A small helical binder for a Bacteroidales flavodoxin domain

A tyrosine sits in a glycine-rich loop of this target, a flavodoxin domain-containing protein from Bacteroidales. Nearby runs a helix rich in methionines and lysines, offering both oily and charged surface to our 82-residue minibinder. Every structure here is computed, and every verdict on binding comes from a prediction rather than a measurement.

The target: MNTLIIYGSQYGSTKRYAQHLSETTGIEAVDYKHTKDIEGYDRIVFMGGLYAGGVLGLKKTVDKMADGQELIIVTVGVTDPNETAYFSEIRKSIKAKIPASLYNEEKIFHLRGAIDYSQLDMKHRLMMSMFHKMVQKMPEEQRTADAKAMLETYGQKADFVDFSALEQINIS

The starting binder: MDEVEEQFNEVLADDPEKRKALIQITDLIMEKYKEFKEETGSDEEPNEDEISDIVDKAIAEYKELNGGTDVDDVLPGVGGIN

In silico complex, binder last:
């Protein structure tokens, strides 16, 4: 099956996952901003960072896909993948944004990523401070799992990357 | 447009109200950051307390420019889907 790995990475951990998967499978991995002629592949493995409740690069990638291609979606974020209610909402959002023919509940996977605030440029740090303030003002009972993960990791270096989690994707 | 705003615009492409609000607050934050650098006369970057103060000023100005609407009311749960 002719496969391409495409990634959208904000903090670098999605790219780390994509590069590791590429190394172990021999499948080419490319940044979503540099893709060309992707409609010729049988299968796209899209790996995107979760940011602002969305999957970075997914919409732009799907817009370049053709009918009959298979899509595997891998999300990467600091939220624990066992937060099933949160990821149910992520999946609803994905379903609303892509063609029904490409949406397959069994082909969506949630991996844990990393963030290192010392590596963020000043604009990013200022924006993260704003989001942190917004989450802090939320009543605790209204905080989503990603808001809680944001509070737990704010200002720190947190690395939850686990390459063994890629085994669940099964792209042989 | 820089990489940060482009990435936010991409993930919020289907929510123009949130996208507009995010652009506006980002511009205000960067305005207050520039004012900070001018006032201190230094190339040193702000520490965490100074970053917090810059952001507070931007949030306050956003509210004034938007008829008393808090940015929190437009961008609730930015770290999640609501």
């Amino acid at each position: 099956m002719n496969t391409l790995i495409i990634y959208g990475s904000q903090y670098g951990s999605t790219k780390r996952y994509a590069q590791h998967l590429s190394e172990t499978t021999g499948i080419e991995a490319v940044d979503y901003k540099h893709t060309k002629d992707i409609e010729g592949y049988d299968r796209i493995v899209f790996m995107g960072g979760l940011y602002a409740g969305g999957v970075l690069g997914l919409k732009k990638t799907v817009d370049k896909m053709a009918d009959g291609q298979e899509l595997i979606i891998v999300t990467v974020g600091v939220t624990d993948p066992n937060e099933t209610a949160y990821f149910s909402e992520i999946r609803k959002s994905i379903k609303a944004k892509i063609p029904a023919s490409l949406y397959n509940e069994e082909k969506i996977f949630h991996l844990r990523g990393a963030i290192d605030y010392s590596q963020l440029d000043m604009k990013h740090r200022l924006m993260m401070s704003m989001f942190h303030k917004m989450v802090q003002k939320m009543p605790e009972e209204q905080r989503t799992a990603d808001a809680k993960a944001m509070l737990e990791t704010y200002g720190q270096k947190a690395d939850f990357v686990d390459f063994s989690a890629l085994e669940q994707i099964n792209i042989s | 447009m820089d990489e940060v705003e482009e990435q936010f615009n991409e993930v919020l492409a289907d929510d123009p109200e949130k996208r507009k609000a995010l652009i506006q607050i980002t511009d205000l934050i960067m305005e207050k950051y520039k004012e900070f650098k001018e006032e201190t006369g230094s190339d040193e970057e702000p520490n965490e307390d100074e970053i917090s103060d810059i952001v507070d000023k931007a949030i306050a100005e956003y509210k004034e420019l938007n008829g008393g609407t808090d940015v929190d009311d437009v961008l609730p749960g930015v770290g999640g889907i609501n």

The binder's first helix lies along the tyrosine's loop, its second and third meet the methionine-rich helix, and a loose tail follows. Each step makes a few swaps in the working design, the best so far, and is compared with it.

Q: What happens with E5M, E10D, L22I and L75R?

A: The calculation sees little difference, so the start remains the working design. In the first helix, Glu10 hydrogen-bonds to the target's Tyr32 and Gly57 backbone, contacts the shorter aspartate loses. Ile22 adds target Met127, Arg75 still meets target Met134, and position 5 makes no lasting contact either way.

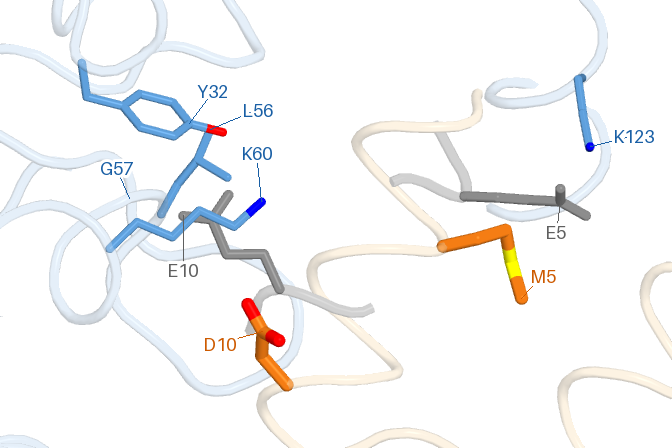
E10D and E5M near target Tyr32, Gly57, Lys60 and Lys123, with old side chains gray, new ones orange and target residues blue. Each close-up shows one of several predicted models, with close polar atoms joined by dashes; some don't hold up in repeat predictions, and the text doesn't count them.

Q: How about V55F with D70Y?

A: The calculation strongly disfavors the pair. Val55, in the third helix, rests against the target's Leu126, Met130 and Lys133. Phenylalanine loses Leu126, as does the binder's neighboring Ile54, so the ring may be too bulky here. Position 70 stays off the target, though its swap could also matter.

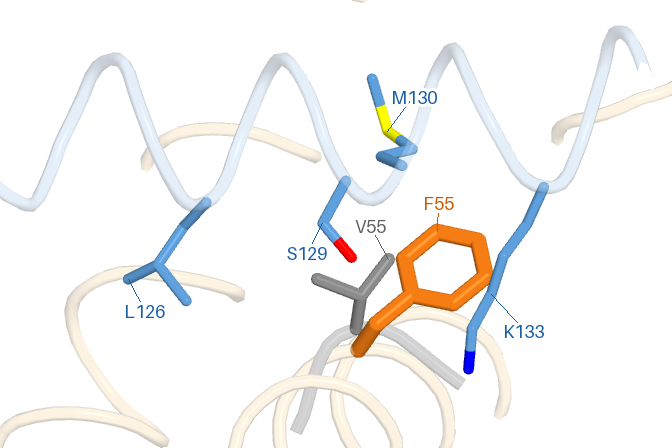
V55F with target Leu126, Met130 and Lys133.

Q: What do F8M and P76M do?

A: They leave the prediction about level. Methionine keeps Phe8's contacts with the target's Tyr51, Ala52 and Phe131 but loses Met127, suggesting that a flexible hydrophobic chain can replace the ring. Met76, in the tail, finds no steady partner.

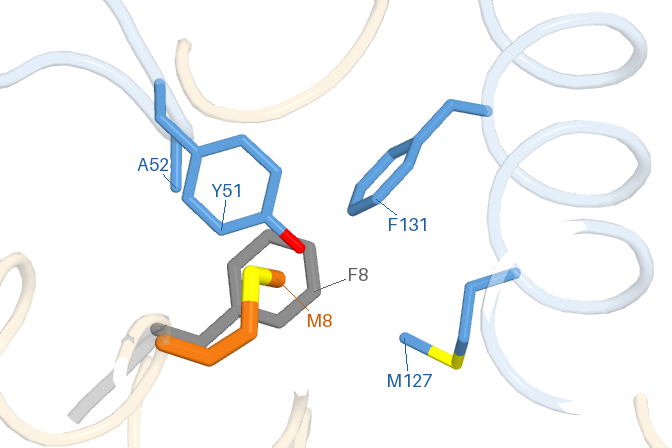
F8M with target Tyr51, Ala52, Met127 and Phe131.

Q: And Q7Y with V78L?

A: Neither favored nor disfavored. Gln7 hydrogen-bonds to target Gln10 and touches Leu56, and tyrosine trades both for contact with Tyr51. In the tail, Leu78 keeps target Phe131 and adds Ala52.

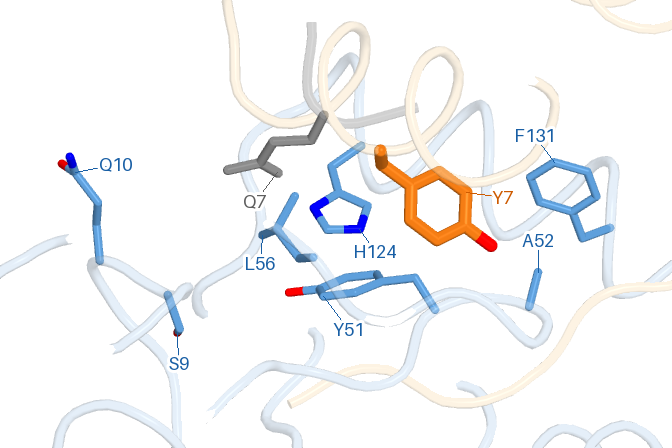
Q7Y with target Gln10, Tyr51 and Leu56.

Q: What comes of D70P and G80A?

A: The calculation is indifferent. Pro70 makes no stable contact, like the aspartate before it. Gly80 only grazes the target, and alanine's methyl group reaches target Met150 to no evident benefit.

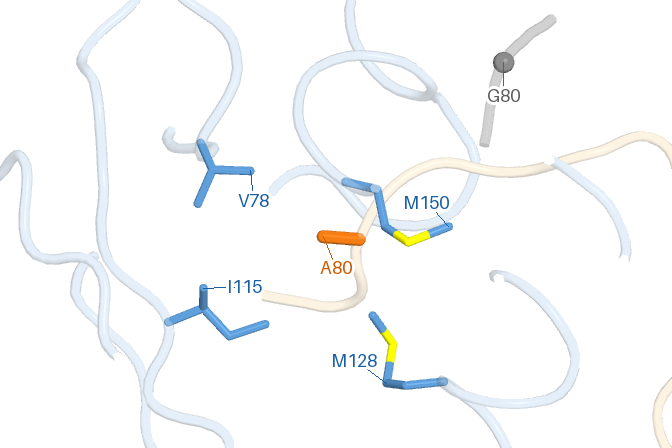
G80A near target Met128 and Met150, with the old binder overlaid on the new pose.

Q: What about V11F, E45Y, L75M and G77M?

A: The result is roughly a tie. Phe11 loses valine's contact with target Gly54 and its backbone hydrogen bond to Lys97. Tyr45, in the loop before the third helix, keeps target Met122, adds Arg125 and hydrogen-bonds to the Leu120 backbone. Met75 retains target Met134, while Met77 finds no lasting partner. Gains and losses may cancel.

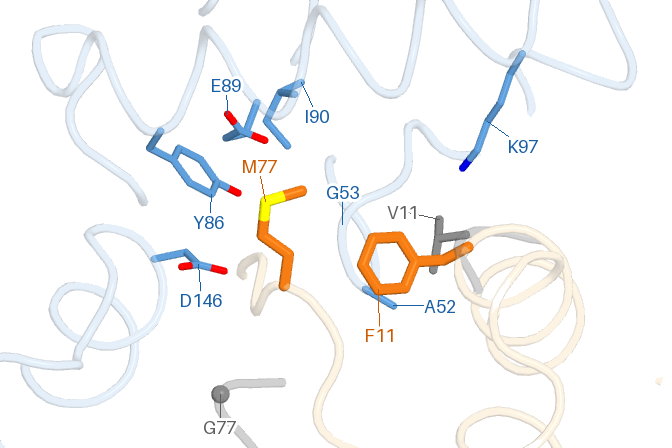
V11F and G77M near target Ala52, Gly53 and Lys97, with the old binder overlaid on the new pose.

Q: How do E45W and D72F fare?

A: The calculation favors them, and both enter the working design. Glu45 touches only target Met122, whereas tryptophan spreads across Asp121, Met122 and Arg125. In the tail, Phe72 gives up aspartate's salt bridge to target Lys137 and lies against Met130, Lys133, Met134 and Lys137. Methionines and the hydrocarbon stems of lysine and arginine suit flat rings, which plausibly explains the gain, though neither swap is tested alone.

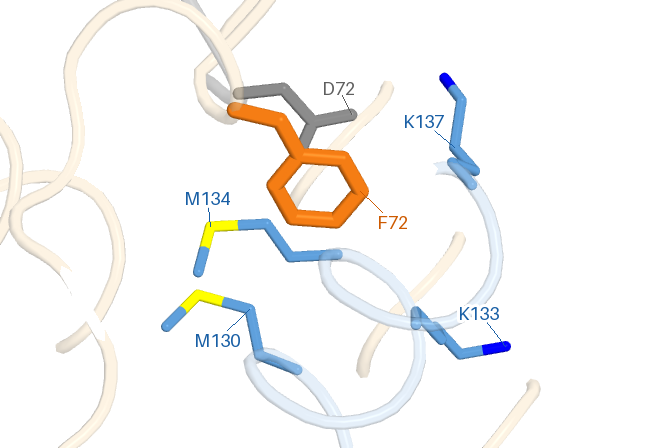
D72F with target Met130, Lys133, Met134 and Lys137.

Q: What follows from D2E and I59L?

A: This pair is disfavored. Glu2 loses aspartate's salt bridge to target Lys123, although the binder's Glu5 picks one up. Leu59, in the third helix, gains target Met130, while the binder's Phe8 slips off Tyr51. A shifted first helix may be the cost, but the contacts are inconclusive.

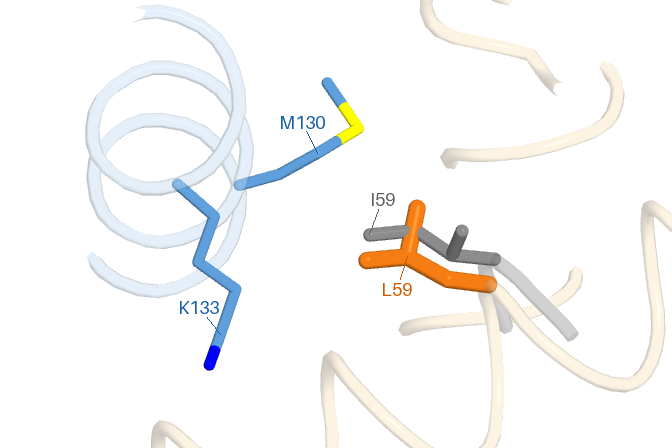
I59L with target Met130 and Lys133.

Q: And F8V, F72M, L75S and I81A?

A: The calculation disfavors the set. Val8 only brushes target Tyr51, and Met72 loses Met130. Ser75 largely gives up the target's Met130 and Met134, and Ala81 leaves His124 and Met128. Every swap trims hydrophobic contact, a likely cause that cannot be pinned on one position.

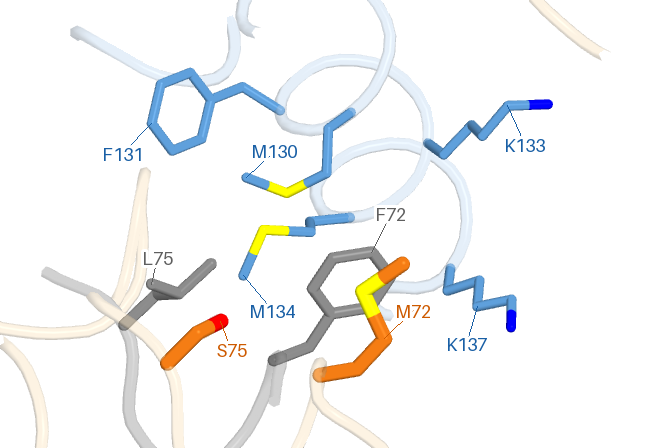
F72M and L75S with target Met130, Lys133, Met134 and Lys137.

Q: What happens with V4Y, F72Y, G80Y and I81L?

A: They are favored by the calculation and all carry forward. Where Gly80 hardly meets the target, tyrosine nestles among Tyr51, Ala52, His124, Met127, Met128 and Phe131, and its backbone hydrogen-bonds to that of Ala52. Leu81 keeps isoleucine's His124 and Met128 and adds the target's Tyr11, Tyr51, Ile115 and Leu120.

Tyr4 keeps target Lys123, Tyr72 retains only Met134, and the binder's Glu10 gains backbone bonds to target Leu58, Lys59 and Lys60. The tail filling a largely hydrophobic hollow seems the likeliest benefit, although the swaps arrive together.

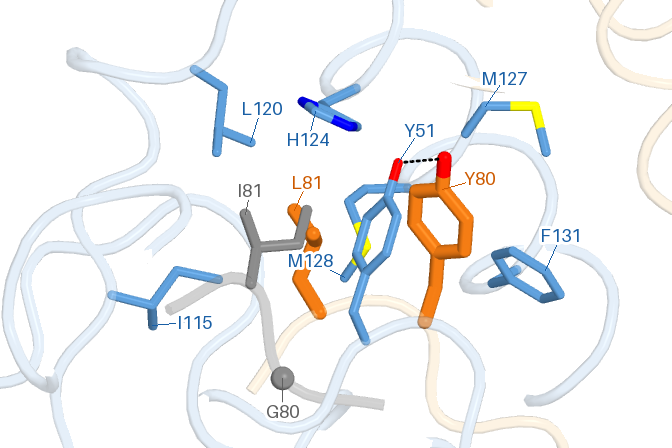
I81L and G80Y with target Tyr51, Ile115, Leu120, His124, Met127, Met128 and Phe131.

Q: What do E3V and Y80R do?

A: They are heavily disfavored. Arg80 loses the tyrosine's contacts and merely skims target Leu50, perhaps because a charge is unwelcome in that hollow. Val3 also trades a salt bridge with target Lys33 for contact with Gln10, so the cost may be shared.

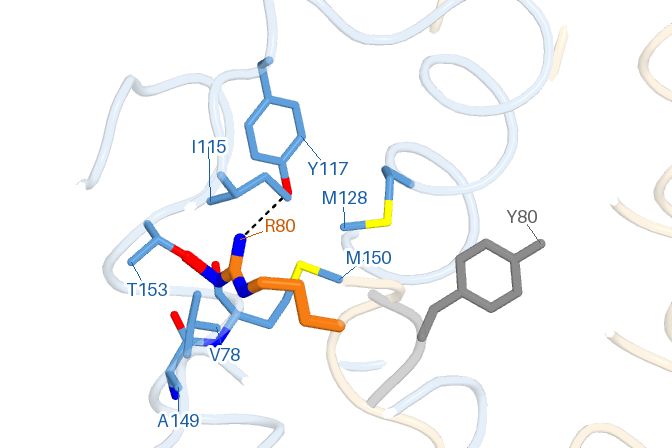
Y80R near target Val78, Ile115, Met128 and Met150.

Q: How about E10K with P76L?

A: The calculation disfavors this by a wide margin. Glu10 hydrogen-bonds along the target backbone from Gly57 to Lys60, where a carboxylate can accept bonds from amide groups. Lysine cannot do that, and it brings positive charge toward the target's Lys59 and Lys60. Leu76 only grazes target Met138, making position 10 the stronger suspect.

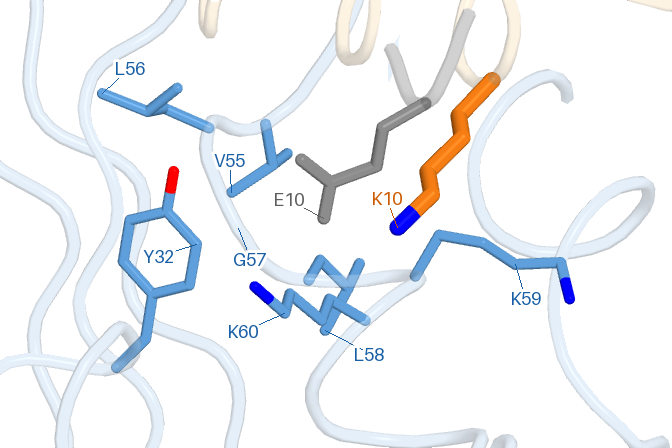
E10K with target Gly57, Leu58, Lys59 and Lys60.

Q: What comes of Y4W, E10V, V11T and S52D?

A: Predicted binding falls sharply. Val10 loses the backbone bonds and meets target Met127 instead. Trp4 leaves target Lys123, and Thr11 loosens from Tyr51, Gly54 and Lys97, suggesting a displaced first helix. In the third helix, Asp52 turns a hydrogen bond with target Lys133 into a salt bridge and bonds to Ser129, without rescuing the set.

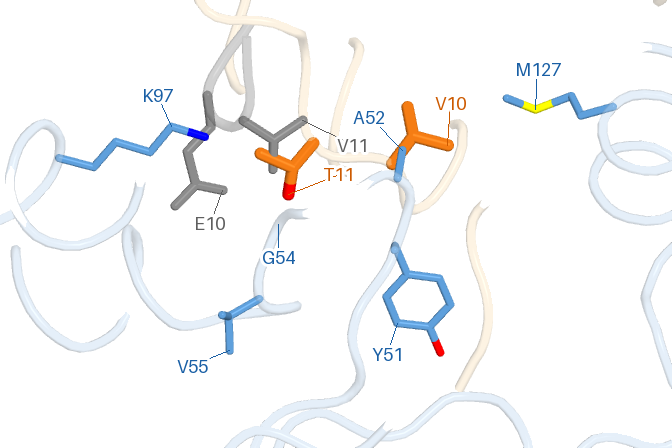
E10V and V11T near target Tyr51, Gly54, Lys97 and Met127, with the old binder overlaid on the new pose.

Q: And E10F, L12F, I29M and I51F?

A: Strongly disfavored. Phe10 cannot make glutamate's hydrogen bonds, and Phe12 brushes target Ala52 just as leucine does. Met29, in the second helix, adds target Met127, and Phe51, in the third, adds Met122. These hydrophobic additions apparently cannot offset a weakened first helix.

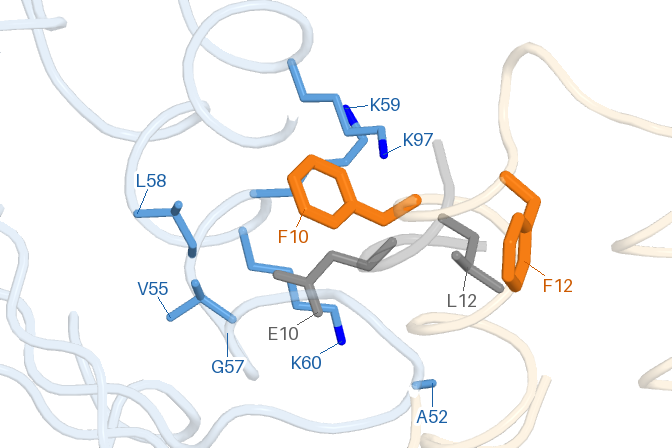
E10F and L12F near target Ala52, Gly57, Lys59, Lys60 and Lys97.

Q: How do Y4Q and E48P fare?

A: The calculation disfavors them markedly. Gln4 keeps target Lys123 and gains hydrogen bonds to Tyr51 and His124, but the binder's Glu10 loses its bonds to Lys59 and Lys60. Pro48 removes the third helix's salt bridge to target Arg125 and may alter that helix's start. Either swap could be responsible.

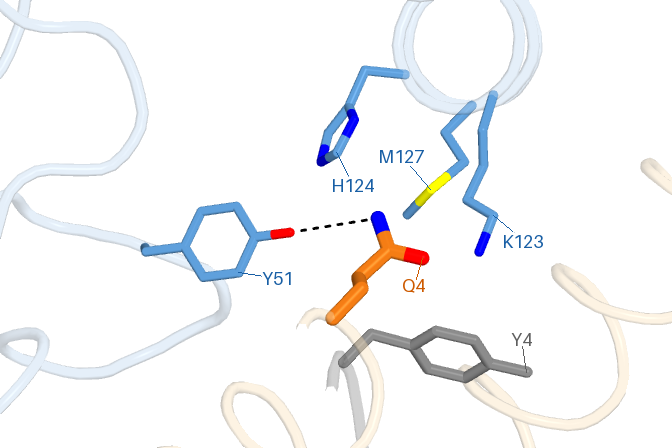
Y4Q with target Tyr51, Lys123, His124 and Met127.

Q: What about F8I with V55N?

A: The prediction hardly moves, and the working design stands. Ile8 keeps target Tyr51 but loses Ala52. Asn55 exchanges valine's hydrophobic contacts for a hydrogen bond to the target's Leu126 backbone. With the phenylalanine result, this suggests size matters more than polarity at position 55.

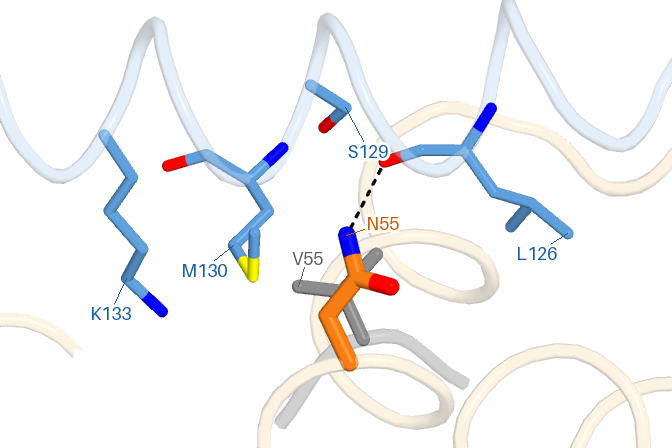
V55N with target Leu126, Met130 and Lys133.

Q: What happens with E10Y and I51M?

A: The pair is strongly disfavored by the calculation. Tyr10 leans on the target's Lys59 and Lys97 but makes none of glutamate's backbone bonds. Met51 keeps isoleucine's contacts with target Arg125 and Leu126, so suspicion again falls on position 10.

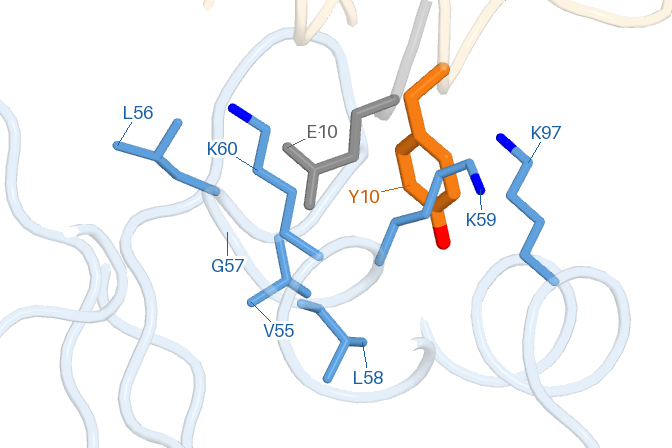
E10Y with target Gly57, Lys59, Lys60 and Lys97.

The best design overall carries V4Y, E45W, D72Y, G80Y and I81L. The calculation favors it greatly over the start, and its predicted interface is confident.

Its sequence: MDEYEEQFNEVLADDPEKRKALIQITDLIMEKYKEFKEETGSDEWPNEDEISDIVDKAIAEYKELNGGTDVYDVLPGVGYLN

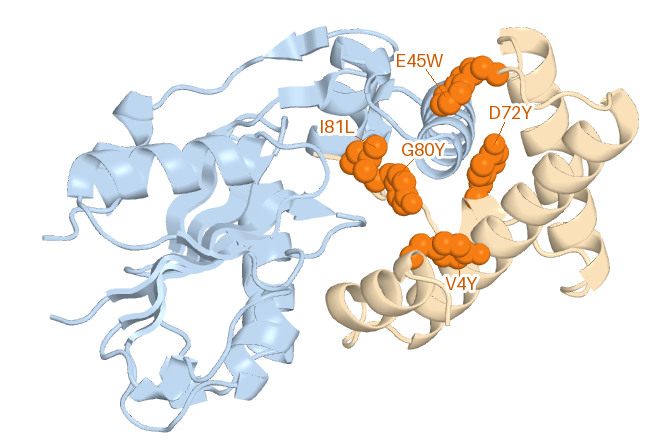
The whole final complex, with the target pale blue, the binder pale orange and side chains that differ from the start as orange spheres.

So what does this target want? With the caution that swaps always come in groups, the predictions favor an aromatic at binder position 80 and a leucine at 81, filling the hollow around the target's Tyr51, His124 and Met128. They favor tryptophan at 45 and an aromatic at 72 along the methionine-rich helix, with the binder's Ile29, Ile51 and Leu75 covering its hydrophobic face.

They also favor glutamate at 10, against the target backbone from Gly57 to Lys60. Aspartate is tolerated in the starting design, but once the tail fills the hollow, every set replacing Glu10 fares much worse. Position 8 accepts phenylalanine, methionine or isoleucine, and 55 accepts a compact side chain. The predictions argue for keeping the salt bridges from binder Glu3 and Glu48, and against arginine at 80, a ring at 55, or shrinking the hydrophobic side chains at 8, 75 and 81 together.